Mutational analysis of a nanobody modelled against a Spirulina CdiI domain protein

The target was a CdiI immunity protein domain-containing protein from Spirulina, or possibly one domain of it: MSLPPEYESLYSFLCAEFAEADLEGLTDEAVLLNCLEPQLQQWHRTVITQGKAALAAEPFPWEAIADYANRYFETEMEARAWLTQVLNGLEQHLESSY

The starting binder was a 120-residue nanobody: DVQLVESGGGLVQPGGSLRLSCAASGDISSFPLMGWYRQAPGKQRELVATIYPDGAAKYADSVKGRFTISRDNAKNTVYLQMNSLRPEDTAVYYCNAKVHRPGGGVENYWGQGTLVTVSS

Computed backbone of the complex, before any changes:
Amino acid sequence: MSLPPEYESLYSFLCAEFAEADLEGLTDEAVLLNCLEPQLQQWHRTVITQGKAALAAEPFPWEAIADYANRYFETEMEARAWLTQVLNGLEQHLESSY
Amino acid sequence: DVQLVESGGGLVQPGGSLRLSCAASGDISSFPLMGWYRQAPGKQRELVATIYPDGAAKYADSVKGRFTISRDNAKNTVYLQMNSLRPEDTAVYYCNAKVHRPGGGVENYWGQGTLVTVSS
């Protein structure tokens, strides 16, 4: 079975990059630095597009985001802030690449 | 539960080519990532290539331009095309699947490995 279609790349990204970060001793900033891979720039742009769409959705799918990223949030607001920071960091790295 | 079966290894001359296959079966509905790792004698297992469910791929620097990872979703199979092989590529190659489980994070599944020997 595939991931849910409207956020497939977002969920794949969260699972691949963030879900094991605590076990590897990586901060969220370190994870984002490891995402600087020129081969994946277009895929990362798709992740950003889907992440922004998820943030605009009603309801915001924050339980799924938490689950795929293996993160705990006490409130929806915390999840929104976390995802916003992740997407901003990823977008900033893409805009900085030469 | 997930089972991974690699095939396609063998002995090849430097400059030759091999194509590895990894057939996945079982409960694979939620895994986001498949890839190939390799382990040479006396060394740590290292990442070779990663493929995402939507087909995006990344490679270790040592294999870029020579190896290509691909996926056939109809067969639940991931391939590694290895061209321009060098003696340094000699290793046991392992297929990996990272499977997301609701509430449980990521589970890693490994195949038993397939040996690639590059020697004149």

The site was largely helical, with acidic residues (Glu17, Glu20, Glu37, Asp67) alongside nonpolar and aromatic ones (Cys15, Ala16, Leu40, Trp43, Tyr68). All structures and binding effects, however plausible, were computed rather than measured. Numbering is sequential along each chain, not by an antibody scheme. Every mutation was made in the nanobody, and the parent sequence means the best design at that stage.

1. My reading of glycine 103 to methionine, in CDR3, was that predicted affinity hardly changed. Both residues hydrogen-bonded to target Asp67 through the backbone, and the added side chain found no partner. Glycine was kept.

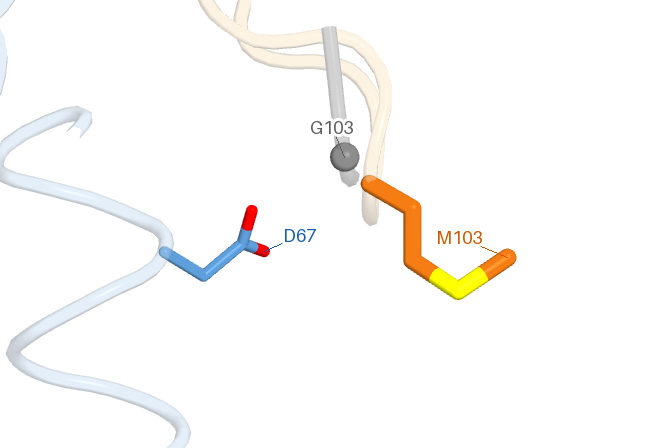
Glycine 103 to methionine beside target Asp67, with the old side chain gray, the new one orange and target residues blue, as in all close-ups. Dashes in these pictures mark polar contacts in a single prediction; the text counts only contacts that most of the models share.

2. Given histidine 100 to arginine, in CDR3, predicted binding rose. Histidine had packed against target Cys15 and Tyr68 and hydrogen-bonded to Asp67. Arginine lay against Ala64, Asp67 and Tyr68 and formed a salt bridge with Asp67, so its reach and charge probably suited this acidic patch. Binder Pro32 also gained contacts with target Ser12 and Tyr68. This mutant became the parent sequence.

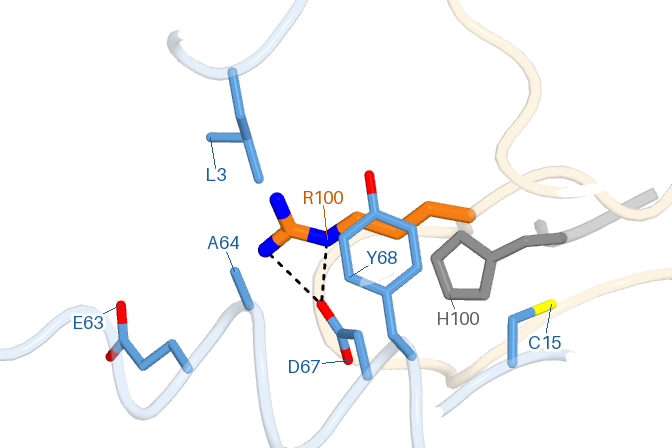
Histidine 100 to arginine, with target Ala64, Asp67 and Tyr68.

3. For leucine 33 to phenylalanine, in CDR1, predicted binding deteriorated sharply. Leucine had rested on target Ala16, whereas the mutant could not be placed reliably on the target. The ring may have been too bulky, and leucine was retained.

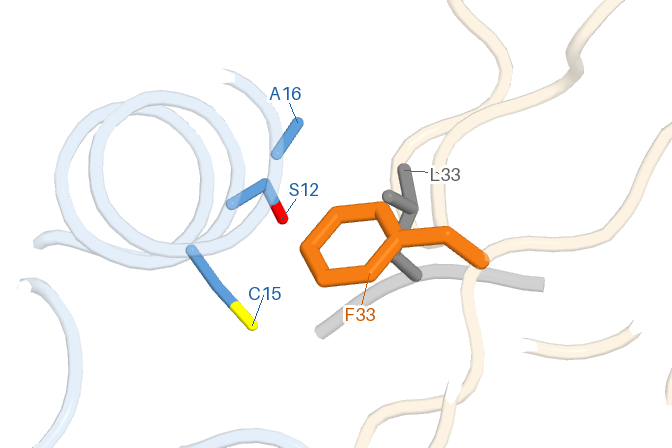
Leucine 33 to phenylalanine, with target Ser12, Cys15 and Ala16.

4. I read serine 29 to arginine, in CDR1, as a gain in predicted affinity. Serine had only grazed target Glu8, arginine only grazed Leu3, and binder Pro32 and Pro53 stopped packing against target Ser12. These contacts did not explain the gain. The mutation was carried forward.

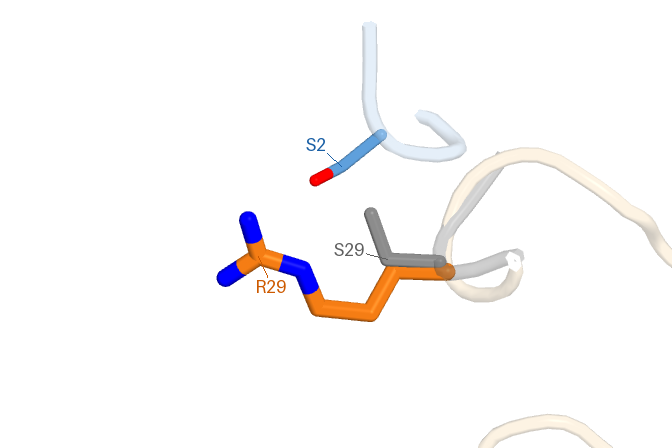
Serine 29 to arginine, near target Ser2.

5. With glycine 105 changed to arginine, in CDR3, modelled binding dropped steeply. The glycine backbone had hydrogen-bonded to target Asp67; arginine lost that bond and merely brushed Asn70. The loop may have needed the conformational freedom of glycine, which stayed.

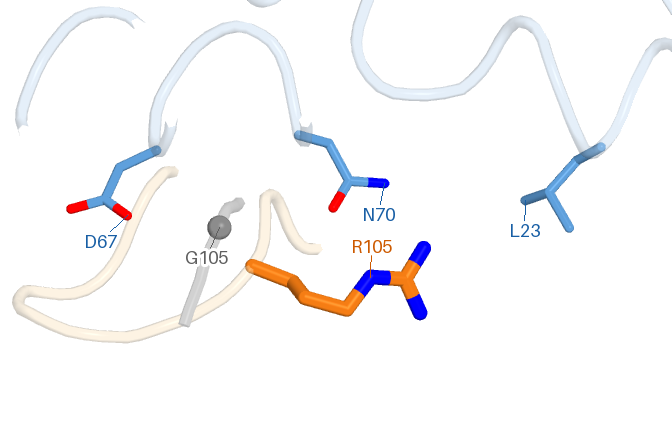
Glycine 105 to arginine, with target Leu23, Asp67 and Asn70.

6. For proline 53 to glutamine, in CDR2, predicted binding remained about that of the parent sequence. Glutamine preserved the packing against target Leu3 and Glu8 and added a backbone hydrogen bond to Ser12. Binder Val106 lost contact with target Cys15, perhaps offsetting this. The mutation was not adopted.

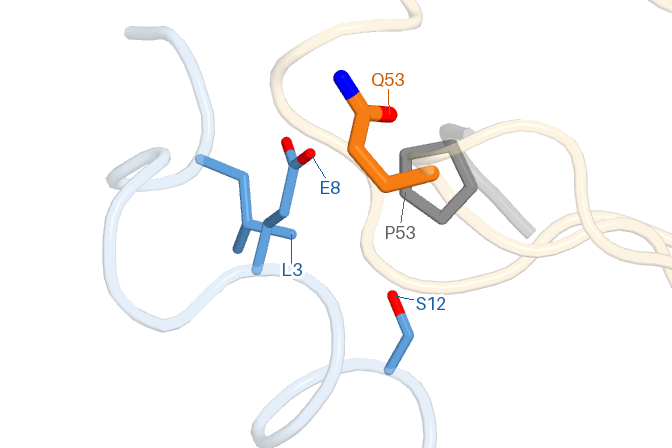
Proline 53 to glutamine, with target Leu3, Glu8 and Ser12.

7. Proline 53 to histidine and aspartate 54 to valine in CDR2, with proline 102 to lysine in CDR3, read as a large loss in predicted affinity. Histidine gave up the packing on target Leu3 and Glu8 and scarcely reached Ser12. Valine lay against Trp43 but could not reproduce aspartate's hydrogen bond to it. Lysine made no lasting contact where proline had grazed Asp67. No single mutation could be blamed, and none was kept.

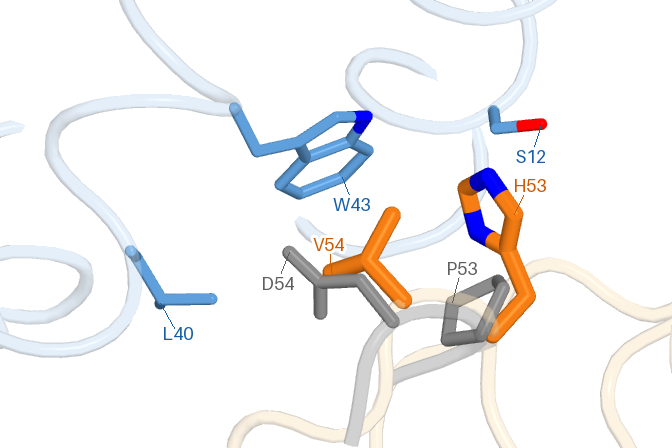
Proline 53 to histidine and aspartate 54 to valine, with target Ser12, Leu40 and Trp43, the old binder being laid onto the new pose.

8. Given leucine 33 to phenylalanine, proline 53 to glutamine and glycine 105 to methionine, computed binding fell sharply. No dependable pose emerged to compare with the former contacts at target Ala16, Leu3, Glu8 and Asp67. Phenylalanine had done similar harm alone and may have sufficed, although methionine could have contributed. The mutant was discarded.

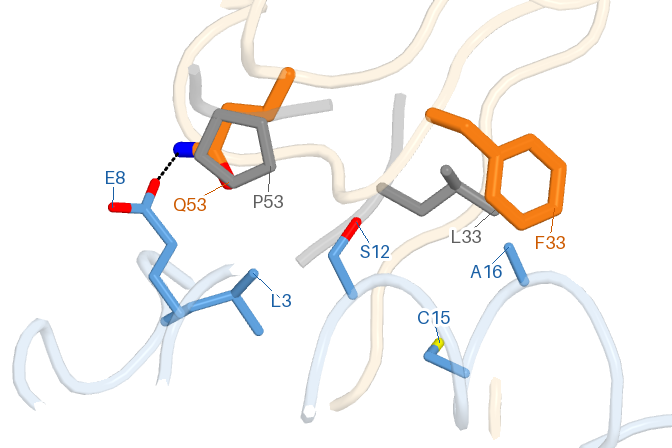
Proline 53 to glutamine and leucine 33 to phenylalanine, with target Leu3, Glu8, Ser12, Cys15 and Ala16.

9. For proline 53 to serine, predicted binding improved on the parent sequence. Serine traded the packing on target Leu3 and Glu8 for hydrogen bonds to Ser12 from both backbone and side chain. Since glutamine had made the backbone bond without benefit, the short, well-placed hydroxyl probably mattered. Binder Asp54 also gained packing on target Glu8 and Trp43. Serine was carried forward.

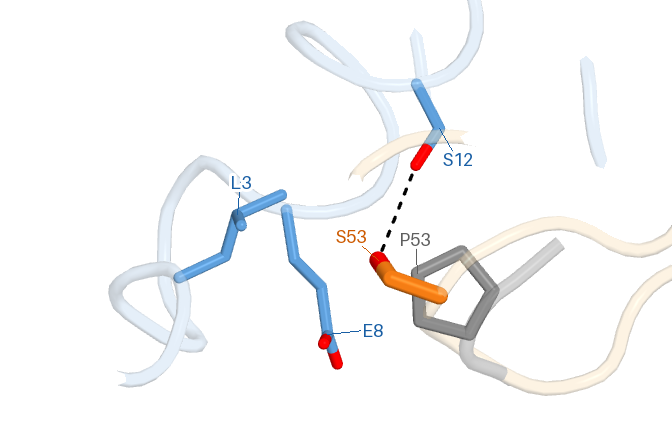
Proline 53 to serine, with target Leu3, Glu8 and Ser12.

10. My reading of proline 32 to alanine in CDR1, with arginine 100 to serine and glycine 103 to serine, was a large loss in predicted affinity. Alanine retained contact with target Ser12 and Cys15, but not Leu3 or Tyr68. Ser100 still touched target Tyr68 but lacked the Asp67 salt bridge, and Ser103 lost its backbone bond to Asp67. These effects could not be separated, and the parent sequence stood.

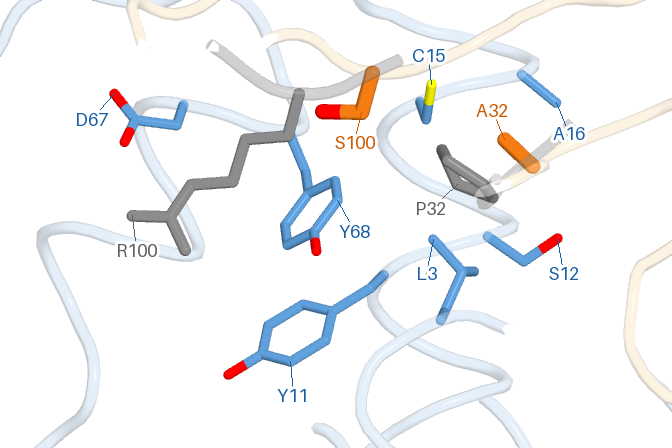
Proline 32 to alanine and arginine 100 to serine, with target Leu3, Ser12, Cys15, Asp67 and Tyr68.

11. Given leucine 33 to phenylalanine in the current parent sequence, predicted binding dropped steeply. Leucine had packed on target Cys15 and Ala16, but phenylalanine touched only Ala16. Binder Pro32 and Arg100 lost target Tyr68 and Ala64 respectively, suggesting that the ring displaced its neighbours. Leucine remained.

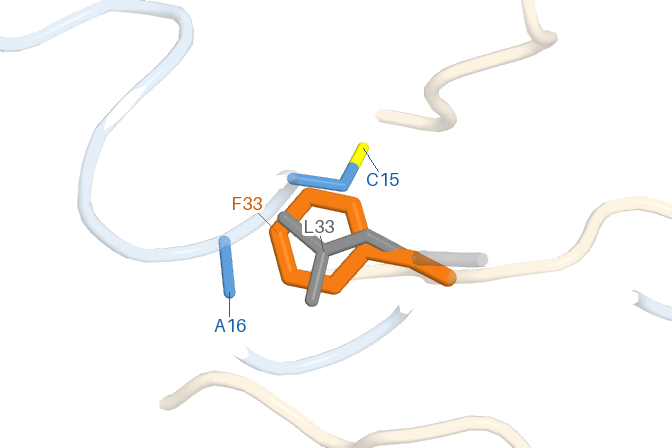
Leucine 33 to phenylalanine, with target Cys15 and Ala16.

12. For glycine 104 to leucine, in CDR3, modelled binding was essentially unchanged. As at position 103, the backbone hydrogen bond to target Asp67 survived and the side chain added no contact. The mutation was not retained.

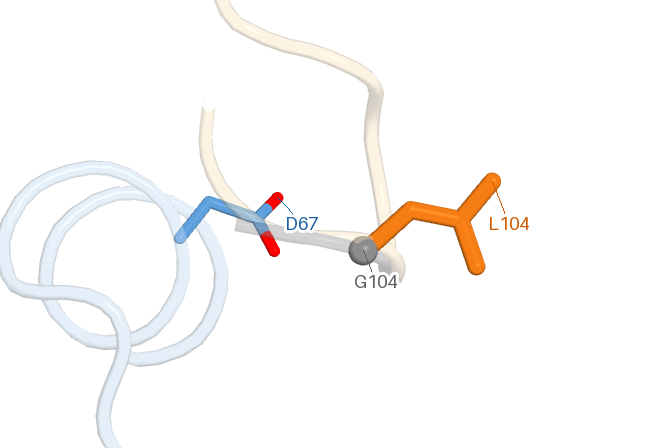
Glycine 104 to leucine, beside target Asp67.

13. I read lysine 58 to arginine in CDR2, with arginine 101 to proline and proline 102 to glycine in CDR3, as making no real difference to predicted affinity. Arg58 kept the salt bridge to target Glu17 and the packing on Leu40, exchanged packing on Glu37 for Cys35, and bonded to the backbone of Asn34, Cys35 and Leu36. Binder positions 101 and 102 ceased to graze target Asp67, and Gly103 and Gly104 lost their bonds to it. Gains and losses may have cancelled, and the parent sequence stood.

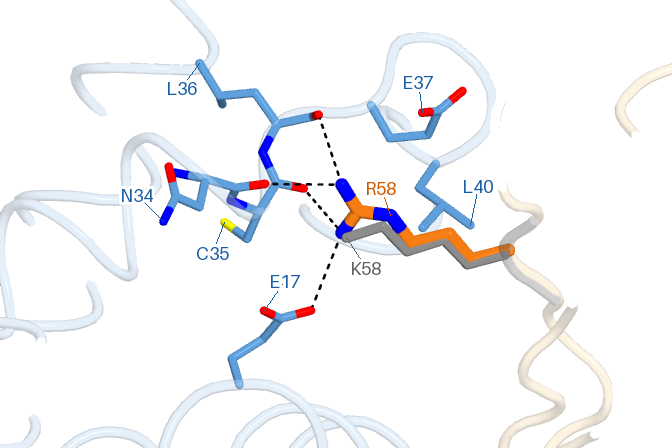
Lysine 58 to arginine, with target Glu17, Asn34, Cys35, Leu36, Glu37 and Leu40.

14. With proline 32 changed to asparagine, computed binding fell markedly. Asparagine kept the backbone bond to target Ser12 and gained a hydrogen bond to Tyr68, but abandoned Leu3 and Cys15. Binder Arg29 also lost target Ser2 and Leu3. A polar amide apparently could not replace the rigid, nonpolar ring, so proline was kept.

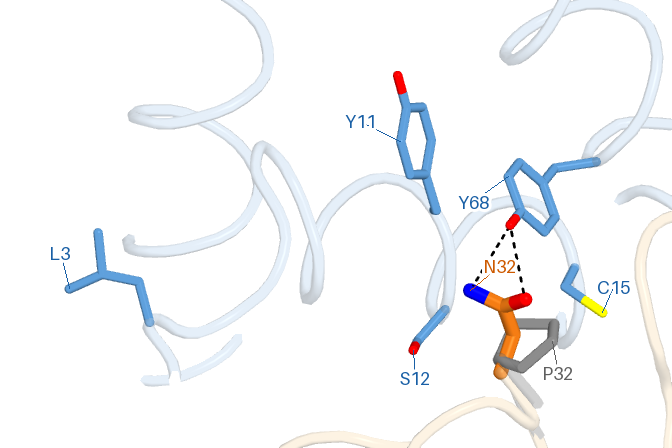
Proline 32 to asparagine, with target Leu3, Ser12, Cys15 and Tyr68.

15. For serine 53 to lysine, predicted binding deteriorated greatly. Lysine packed against target Glu8 without forming a salt bridge, and the hydrogen bonds to Ser12 disappeared, as did CDR1 contacts with target Ser2 and Leu3. A nearby acid was apparently not enough to make a positive charge useful. Serine stayed.

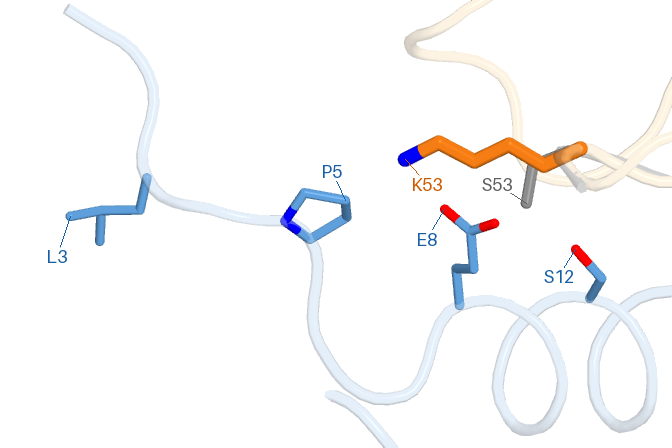
Serine 53 to lysine, with target Leu3, Pro5, Glu8 and Ser12.

16. Arginine 100 to lysine read as a large loss in predicted affinity. Lysine preserved the salt bridge to target Asp67 and the packing on Tyr68, but touched Cys15 instead of Ala64, while binder Arg29 and Pro32 lost target Leu3. Arginine, which was retained, probably contributed through its broad guanidinium group as well as its charge.

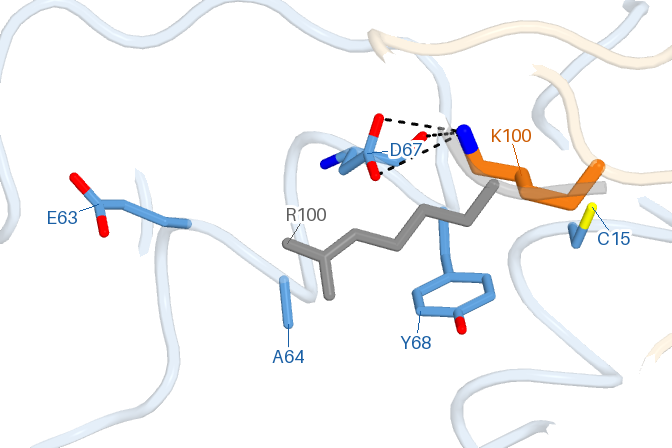
Arginine 100 to lysine, with target Cys15, Ala64, Asp67 and Tyr68.

17. Given tyrosine 52 to valine and aspartate 54 to serine in CDR2, with glycine 104 to tyrosine, predicted binding rose. Valine kept the packing on target Ser12 and Trp43, but not Ala16. Ser54 retained only the hydrogen bond to target Trp43, dropping contacts with Glu8 and Ser9, and Tyr104 preserved the backbone bond to Asp67. Binder Ser53 gained a hydrogen bond to target Glu8 but lost its backbone bond to Ser12. Removing a negative charge near Glu8 may have helped, although no mutation was isolated. All three were kept.

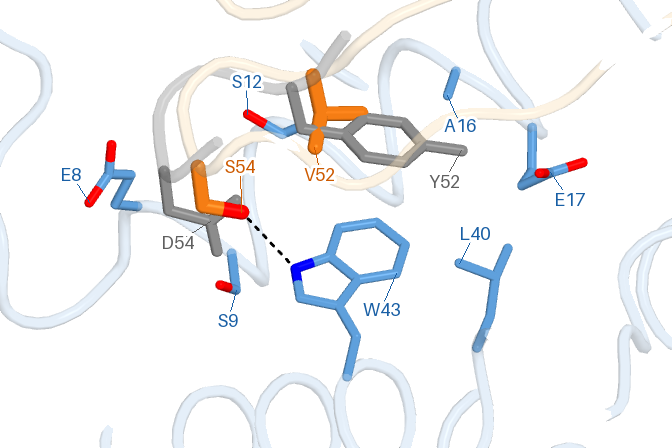
Tyrosine 52 to valine and aspartate 54 to serine, with target Glu8, Ser9, Ser12, Ala16 and Trp43.

The last mutant was the best overall, with a confidently modelled interface and far stronger predicted binding than the starting nanobody. It carried Arg29, Val52, Ser53, Ser54, Arg100 and Tyr104 in the sequence: DVQLVESGGGLVQPGGSLRLSCAASGDIRSFPLMGWYRQAPGKQRELVATIVSSGAAKYADSVKGRFTISRDNAKNTVYLQMNSLRPEDTAVYYCNAKVRRPGYGVENYWGQGTLVTVSS

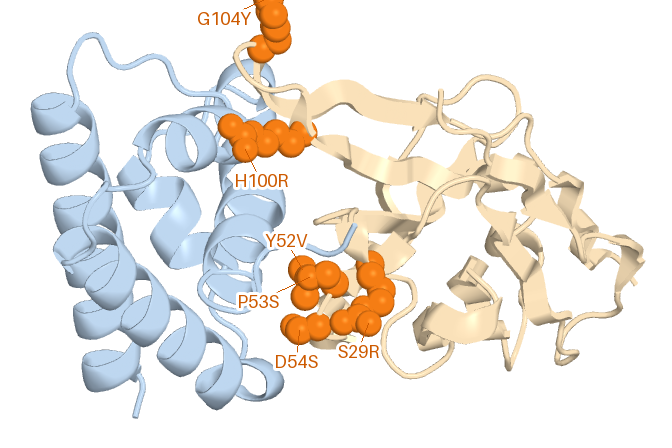
The final complex, with the target pale blue, the binder pale orange and side chains differing from the start as orange spheres.

The predictions favored a binder with Arg100 against target Ala64, Asp67 and Tyr68, Pro32 against Ser12, Cys15 and Tyr68, and Leu33 on Ala16. In CDR2 they favored a small hydroxyl at position 53 for target Ser12 and Glu8 and, as a group with Tyr104, compact residues at 52 and 54 beside Trp43. Arginine was preferred at 29, for unclear reasons. Binder Lys58, Lys64 and Lys98 paired with target Glu17, Glu37 and Glu20, although their individual worth was not established.

Binder positions 103 to 105 held target Asp67 through the backbone; 103 and 104 tolerated larger side chains, while 105 was best left as glycine. The predictions argued against phenylalanine at 33, asparagine at 32, lysine at 53 or 100, and arginine at 105. Even on this acidic target, positive charge was favored only where its shape and position also fitted.